The target was a single-stranded DNA-binding protein from Morganellaceae, a type of protein that protects exposed DNA during replication and repair. Its site combined a helical face with neighbouring strands and loops.

Target sequence: MELLNKVQLIARLGSSPKDNLKYSERNGEAMTYFSVAINRHDSEGKPITDWFNISAYGKIAEIAANFGQKGQLVYIEAKLQPTNNSCSIIMNFQTGVFRVLPNSRNTNAGAQNG

Starting antibody Fv: VH: EVKLEESGGGLVQPGGSMKLSCAASGFDFKLYYMDWVRQSPEKGLEWVAEINPGKAPPAIHYAESVKGRFTVSRDDSKSSVYLQMNSLRAEDTGIYYCSGITFAYWGQGTLVTVSA VL: QVVLTQSPGIMSASPGEKVTITCSASSSLKEIYWFQQKPGTSPKLWIYSTSSLASGVPARFRGSGSGTSYSLTISRMEAEDAATYYCQQFLITPPTFGGGTKLEIK

Co-folded model of the target and the binder:
Amino acid sequence: MELLNKVQLIARLGSSPKDNLKYSERNGEAMTYFSVAINRHDSEGKPITDWFNISAYGKIAEIAANFGQKGQLVYIEAKLQPTNNSCSIIMNFQTGVFRVLPNSRNTNAGAQNG
Amino acid sequence: EVKLEESGGGLVQPGGSMKLSCAASGFDFKLYYMDWVRQSPEKGLEWVAEINPGKAPPAIHYAESVKGRFTVSRDDSKSSVYLQMNSLRAEDTGIYYCSGITFAYWGQGTLVTVSA
Amino acid sequence: QVVLTQSPGIMSASPGEKVTITCSASSSLKEIYWFQQKPGTSPKLWIYSTSSLASGVPARFRGSGSGTSYSLTISRMEAEDAATYYCQQFLITPPTFGGGTKLEIK
Repeated sequence: MELLNKVQLIARLGSSPKDNLKYSERNGEAMTYFSVAINRHDSEGKPITDWFNISAYGKIAEIAANFGQKGQLVYIEAKLQPTNNSCSIIMNFQTGVFRVLPNSRNTNAGAQNG
Repeated sequence: EVKLEESGGGLVQPGGSMKLSCAASGFDFKLYYMDWVRQSPEKGLEWVAEINPGKAPPAIHYAESVKGRFTVSRDDSKSSVYLQMNSLRAEDTGIYYCSGITFAYWGQGTLVTVSA
Repeated sequence: QVVLTQSPGIMSASPGEKVTITCSASSSLKEIYWFQQKPGTSPKLWIYSTSSLASGVPARFRGSGSGTSYSLTISRMEAEDAATYYCQQFLITPPTFGGGTKLEIK
């Protein structure tokens, strides 16, 4: 029996992943972190922006750093990693997907949840 | 502009040794994985080795076919990666490419011919 | 290791024809990568992360697929598209490449 731990987002990059690209001194693994934004509307029609912080490790971090730029529409697959009283969203070699999507003229910012 | 340039290939006898070099420019070399990939008519494209970024000591992985015979290294101050090849065999013949930024960029390749 | 099997090995297409090249994986993958190689040159990254075109790649190219089945499609063949195309994975160590598909112009 396989259990599931998967996060999928279609969101706009709030920062360029290359700006935080670094390596682990322990094993030389590439890592970065960046933010993504999803715009939506609440029940009263008021705009709301949901922000998510993503950490990426290994070659997927290099992919994000090479191809990702602030403002781009991206598709992300990641997993939840428990921390103290919260969860981090992480991408690694086994669970990560980072794809830059075509920038549609008809962006649907209020309805682009998930 | 990202550039990768391999050198050091040539003709060598079975059992011999050869060292390949790859000079990189146009990106912050010390932050990126580097790979060696070889190409032959018989086996096509075949990954050879990777060396991770990092200061002490970088993680390194080899294809089983070359493990124990090949050694990859990097010199971040010279933006260069190297492949020391020992105990060479006929099946090691091919064009050797260095590749960077997760296979996004490739050099022109250097030919290694292992022939008696 | 993950074996990538490309089909067909060789094909020809006339200008304007739709071309589809397939890559089948021996294990389920998250992503596949495509490279274009012309004679006397090194491979060039063509499609990354299954469906994203590398810089400078014409919009007539499309990548698609999931799991064990992936494809590269050219909506309308042009003479400059004649080349050998390789699929690749590096999600599961060791990185492996397909055997290539040689695409010729009629």

All structures and binding outcomes here were predictions, with no affinity measurements behind them. Numbering runs sequentially along each chain rather than following an antibody scheme. Binder residues carry VH or VL, and unprefixed residues belong to the target. Each candidate was built on and compared with the parent, the best design up to that point.

VH Y32R + VL A54Q outperformed the starting design in silico. In CDR-H1, tyrosine had rested against L21 and E62. Arginine kept the L21 contact, formed a salt bridge with E62 and hydrogen-bonded to N66, while the CDR-L2 glutamine reached the backbone of A111. The pose also shifted, so no single contact could take the credit. This candidate became the parent.

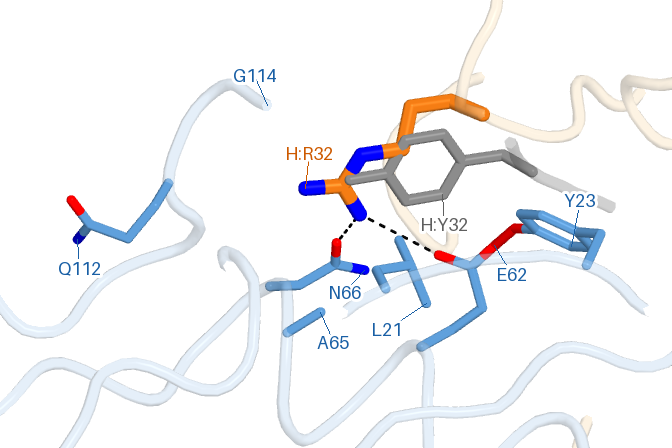
VH Y32R near L21, E62 and N66, with the old side chain gray, the new one orange and target residues blue. The close-ups each come from a single predicted structure, whose polar contacts are dashed; the text goes by what most predictions agree on, which may be fewer bonds.

VL S49Y + VL S55A made the modelled interaction much weaker. The CDR-L2 serine VL S49 had hydrogen-bonded to the backbone of F98 and, through its own backbone, to R99, whereas VL S55 only grazed G110. No reliable pose emerged. A bulky ring at such a close approach was the likelier problem.

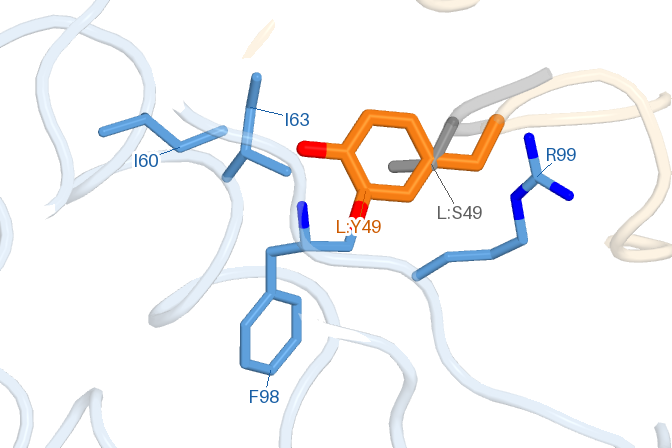
VL S49Y beside I60, I63, F98 and R99.

With VH Y33R + VL S52N, predicted affinity increased greatly. The CDR-H1 tyrosine had lain against K59 and E62. Arginine packed against Y23 and K59 and took over the E62 salt bridge from VH R32, which may have offset its closeness to the positive K59. In CDR-L2, asparagine kept serine's hydrogen bond to the V100 backbone and added packing against that residue. Both changes were carried forward.

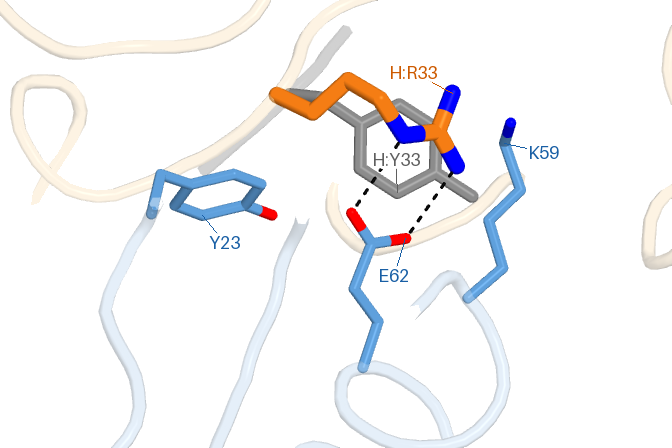
VH Y33R among Y23, K59 and E62.

VL K30N + VL F90L was expected to be a stronger binder. The CDR-L1 lysine had formed a salt bridge with E77 but also sat near the like-charged K6. Asparagine gave up both and hydrogen-bonded to the backbone of F93, Q94 and G96, plausibly a better use of this loop. In CDR-L3, leucine packed against K59 and I63 as phenylalanine had, and nearby VL T93 gained a hydrogen bond to K59. This became the new parent.

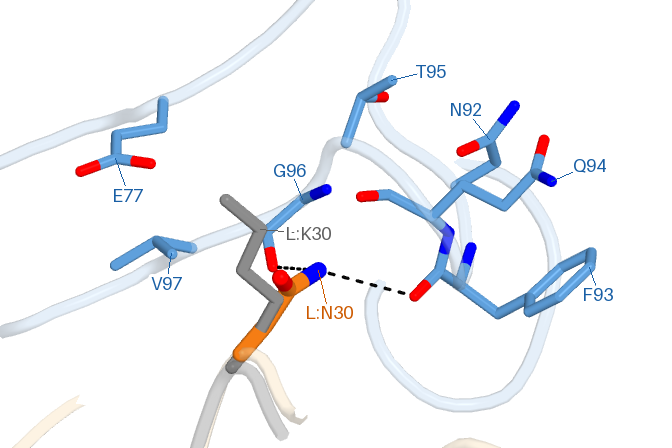
VL K30N with E77 and the stretch from N92 to V97.

Predicted affinity decreased sharply with VL S49E + VL T93I, and the parent was kept. The changes replaced the serine bonded to F98 and the threonine bonded to K59. Glutamate is longer and charged, and isoleucine has no hydroxyl, but without a dependable pose the cause stayed uncertain.

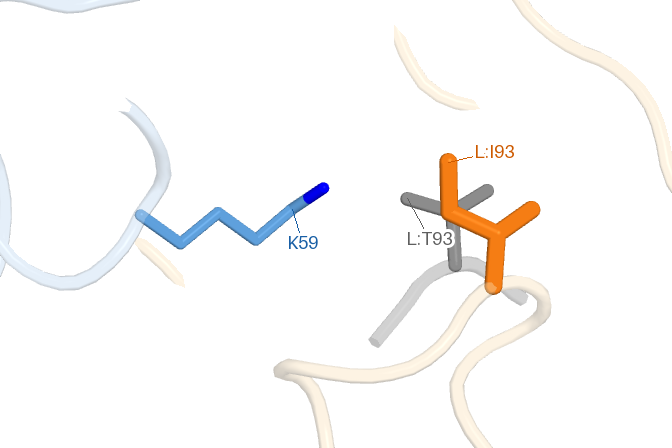
VL T93I near K59, with the variant laid onto the parent's pose.

VL S49D + VL L90F underperformed by a wide margin in silico. Aspartate lost serine's hydrogen bonds to F98 and R99 and only brushed the strand, so a negative charge near R99 appeared to be no substitute. The restored phenylalanine touched I63 but not K59, and VL N30 lost its bond to Q94.

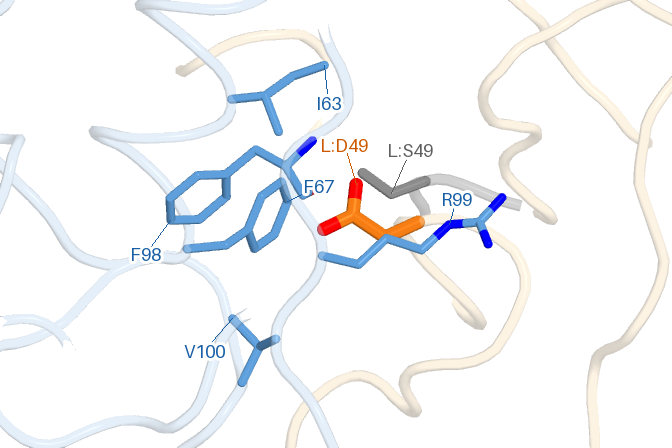
VL S49D facing I63, F67, F98, R99 and V100.

The modelled interaction became far weaker when VH R32Y + VH R33Y restored both original tyrosines. The rings still lay against L21, K59 and E62, but the arginines' hydrogen bond to N66 and salt bridge with E62 disappeared, as did the bond from VH T102 to N66. This showed the value of the arginines as a pair, probably because they engaged the helix's polar groups better than tyrosine did.

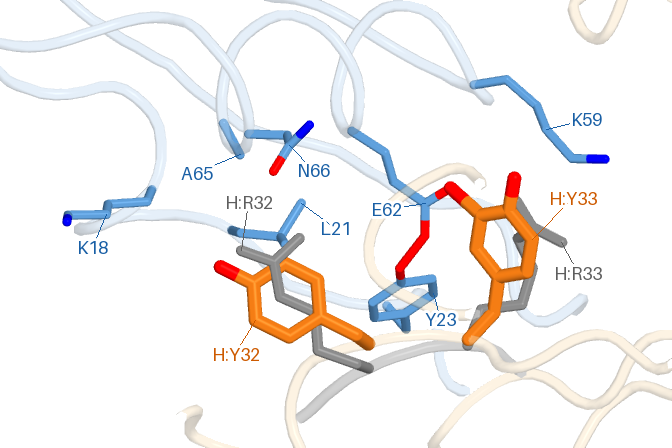
VH R32Y + VH R33Y with L21, Y23, K59, E62 and N66.

VH R32L + VL N52H was expected to be a much weaker binder. Leucine could not reproduce arginine's hydrogen bond to N66, and histidine put a ring where asparagine had met the V100 backbone. The model found no convincing arrangement, leaving either change a possible cause.

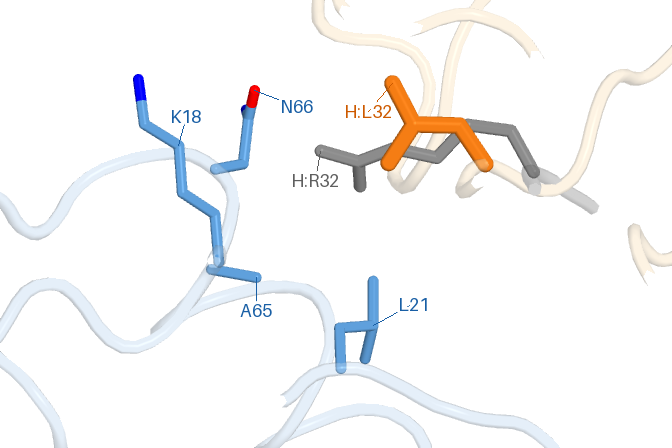
VH R32L near K18, L21, A65 and N66.

For VH T102R + VL N52S, predicted affinity decreased steeply, and no trustworthy pose was obtained. The CDR-H3 threonine had hydrogen-bonded to E62 and N66 while packing against E62 and I63. Serine had already bonded to V100 in earlier parents, so suspicion fell mainly on arginine, perhaps too long for this spot on the helix.

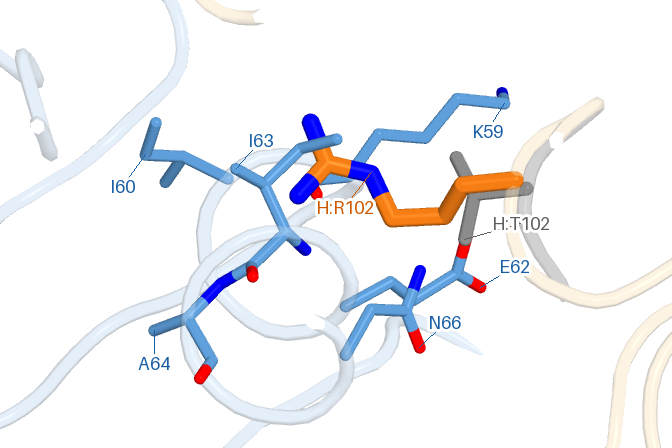
VH T102R beside K59, E62, I63 and N66, with the variant laid onto the parent's pose.

VL Y48M + VL L90F fell far short of the parent in silico. Methionine still met F67, as the framework tyrosine had, and phenylalanine still met K59 and I63. However, CDR-H3 lost the VH I101 backbone bond to N66 and the VH T102 packing against I63. Substitutions that keep their own partners may thus disturb a neighbouring loop.

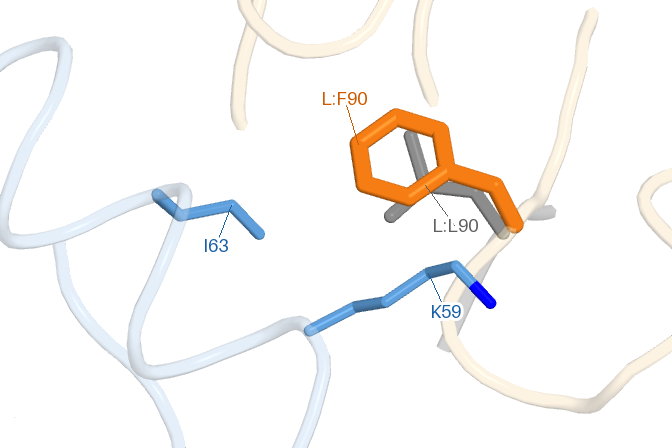
VL L90F against K59 and I63.

VL Y48L + VL S49H greatly weakened the modelled interaction. Leucine retained the F67 contact, but histidine made neither of serine's hydrogen bonds and only skimmed I63 and F98. CDR-L1 also lost its packing against V97 and I63, suggesting that the light chain no longer sat as closely.

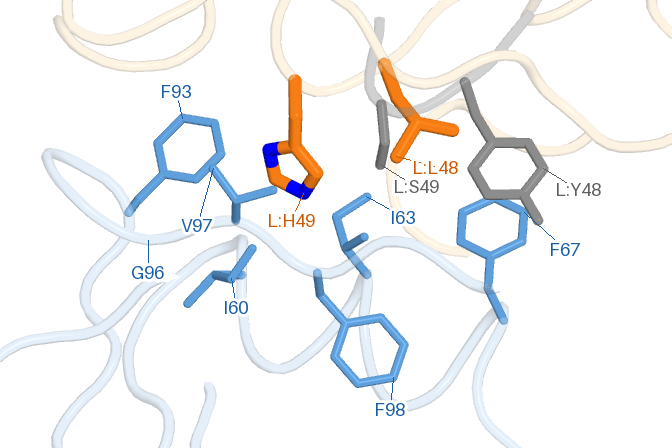
VL Y48L + VL S49H with I63, F67, V97 and F98.

A large decrease in predicted affinity followed VL N30D + VL L90Y, which yielded no credible pose. Asparagine's amide can donate hydrogen bonds to backbone carbonyls such as those of the F93 to G96 loop, whereas charged aspartate cannot. Tyrosine also returned a ring to leucine's place beside K59 and I63, so either change could have been responsible.

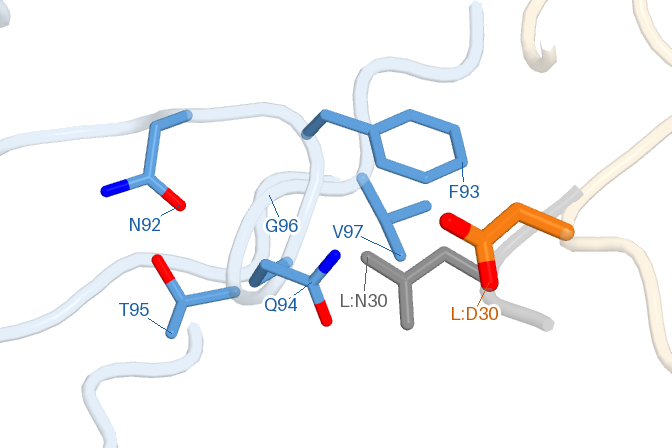
VL N30D beside the stretch from N92 to V97.

VL Y48L + VL N52L was expected to bind far more weakly. The leucines kept the packing against F67 and V100, but the hydrogen bond from VL N52 to the V100 backbone was gone, and VL N30 lost its bond to Q94. Hydrophobic contact alone seemed insufficient, though the two changes could not be separated.

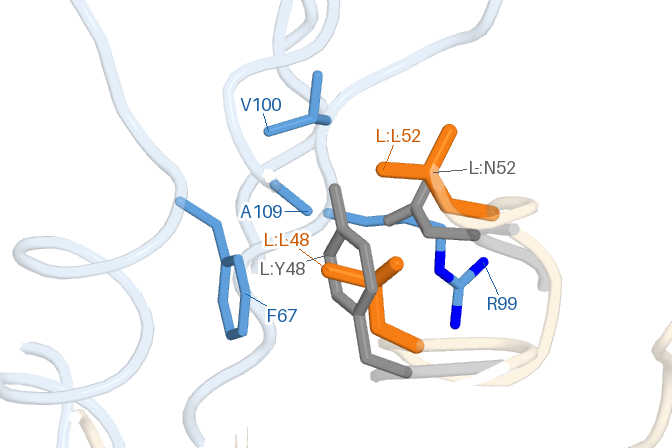
VL Y48L + VL N52L with F67, R99 and V100.

VH T102V + VL Q54A underperformed in silico. Valine resembles threonine in shape and kept the packing against E62 and I63, but it lacks the hydroxyl and lost the hydrogen bonds to E62 and N66. Since VL Q54 by then only grazed F67, those bonds were the more probable explanation.

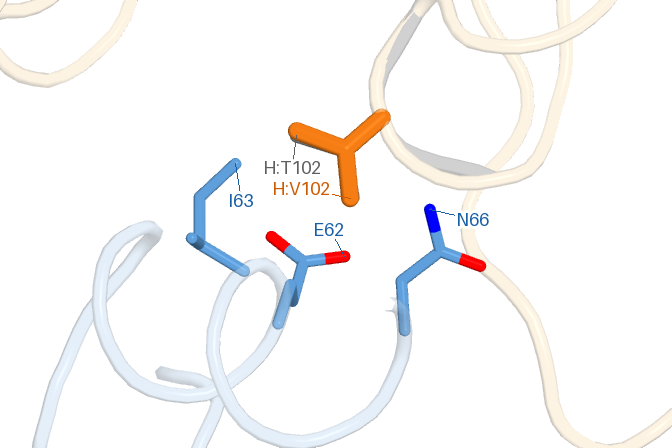
VH T102V against E62, I63 and N66.

VL S51Q + VL I92V left predicted affinity about the same. In CDR-L2, glutamine turned a marginal R99 contact into packing, while the CDR-L3 valine, like isoleucine, scarcely reached F93. Elsewhere, the VL E31 contact with V97 and the VL T93 bond to K59 were lost, so neither seemed essential. The parent was retained.

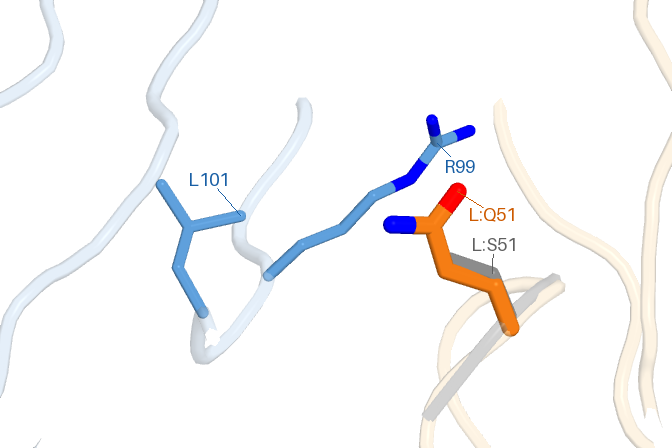
VL S51Q near R99 and L101.

With VH T102Y + VL Y33V, the modelled interaction became much weaker, and the complex had no well-defined pose. The changes put a large ring in threonine's place against the helix and shrank the CDR-L1 tyrosine that had packed against I63. Crowding, lost packing or both could have explained this.

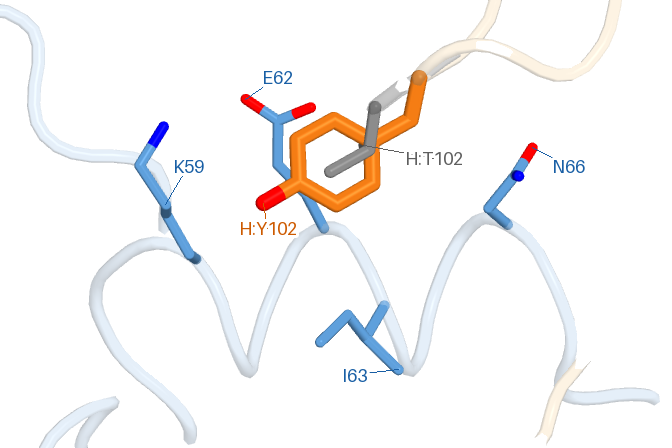
VH T102Y among K59, E62, I63 and N66.

The best design overall carried VH Y32R + VH Y33R + VL K30N + VL S52N + VL A54Q + VL F90L. It far outperformed the start in silico, with a confidently predicted interface.

Final sequence: VH: EVKLEESGGGLVQPGGSMKLSCAASGFDFKLRRMDWVRQSPEKGLEWVAEINPGKAPPAIHYAESVKGRFTVSRDDSKSSVYLQMNSLRAEDTGIYYCSGITFAYWGQGTLVTVSA VL: QVVLTQSPGIMSASPGEKVTITCSASSSLNEIYWFQQKPGTSPKLWIYSTSNLQSGVPARFRGSGSGTSYSLTISRMEAEDAATYYCQQLLITPPTFGGGTKLEIK

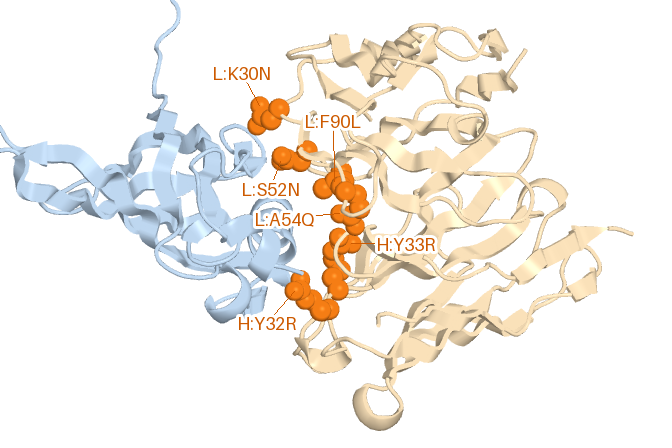
The whole final complex, with the target pale blue, the binder pale orange and side chains that differ from the start as orange spheres.

On the target's helix, the predictions favored polar partners for E62 and N66: arginines at VH 32 and 33, and a small hydroxyl-bearing threonine at VH 102. K59 was paired throughout the successive parents' light-chain packing and, in the best design, formed a salt bridge with VH E50. The hydrophobic I63 and F67 were best served by leucine at VL 90 and tyrosines at VL 33 and 48. Along the backbone from F93 to V100, the predictions favored compact, neutral hydrogen-bonding side chains: asparagine at VL 30, serine at VL 49 and asparagine at VL 52.

They disfavored larger or charged residues at VL 49 and VH 102, aspartate at VL 30, aromatic rings at VL 90, loss of the VL 48 ring, and hydrophobic replacements that remove hydrogen bonds. Because every candidate paired two changes, these preferences were inferences, firmest where several substitutions at one position agreed.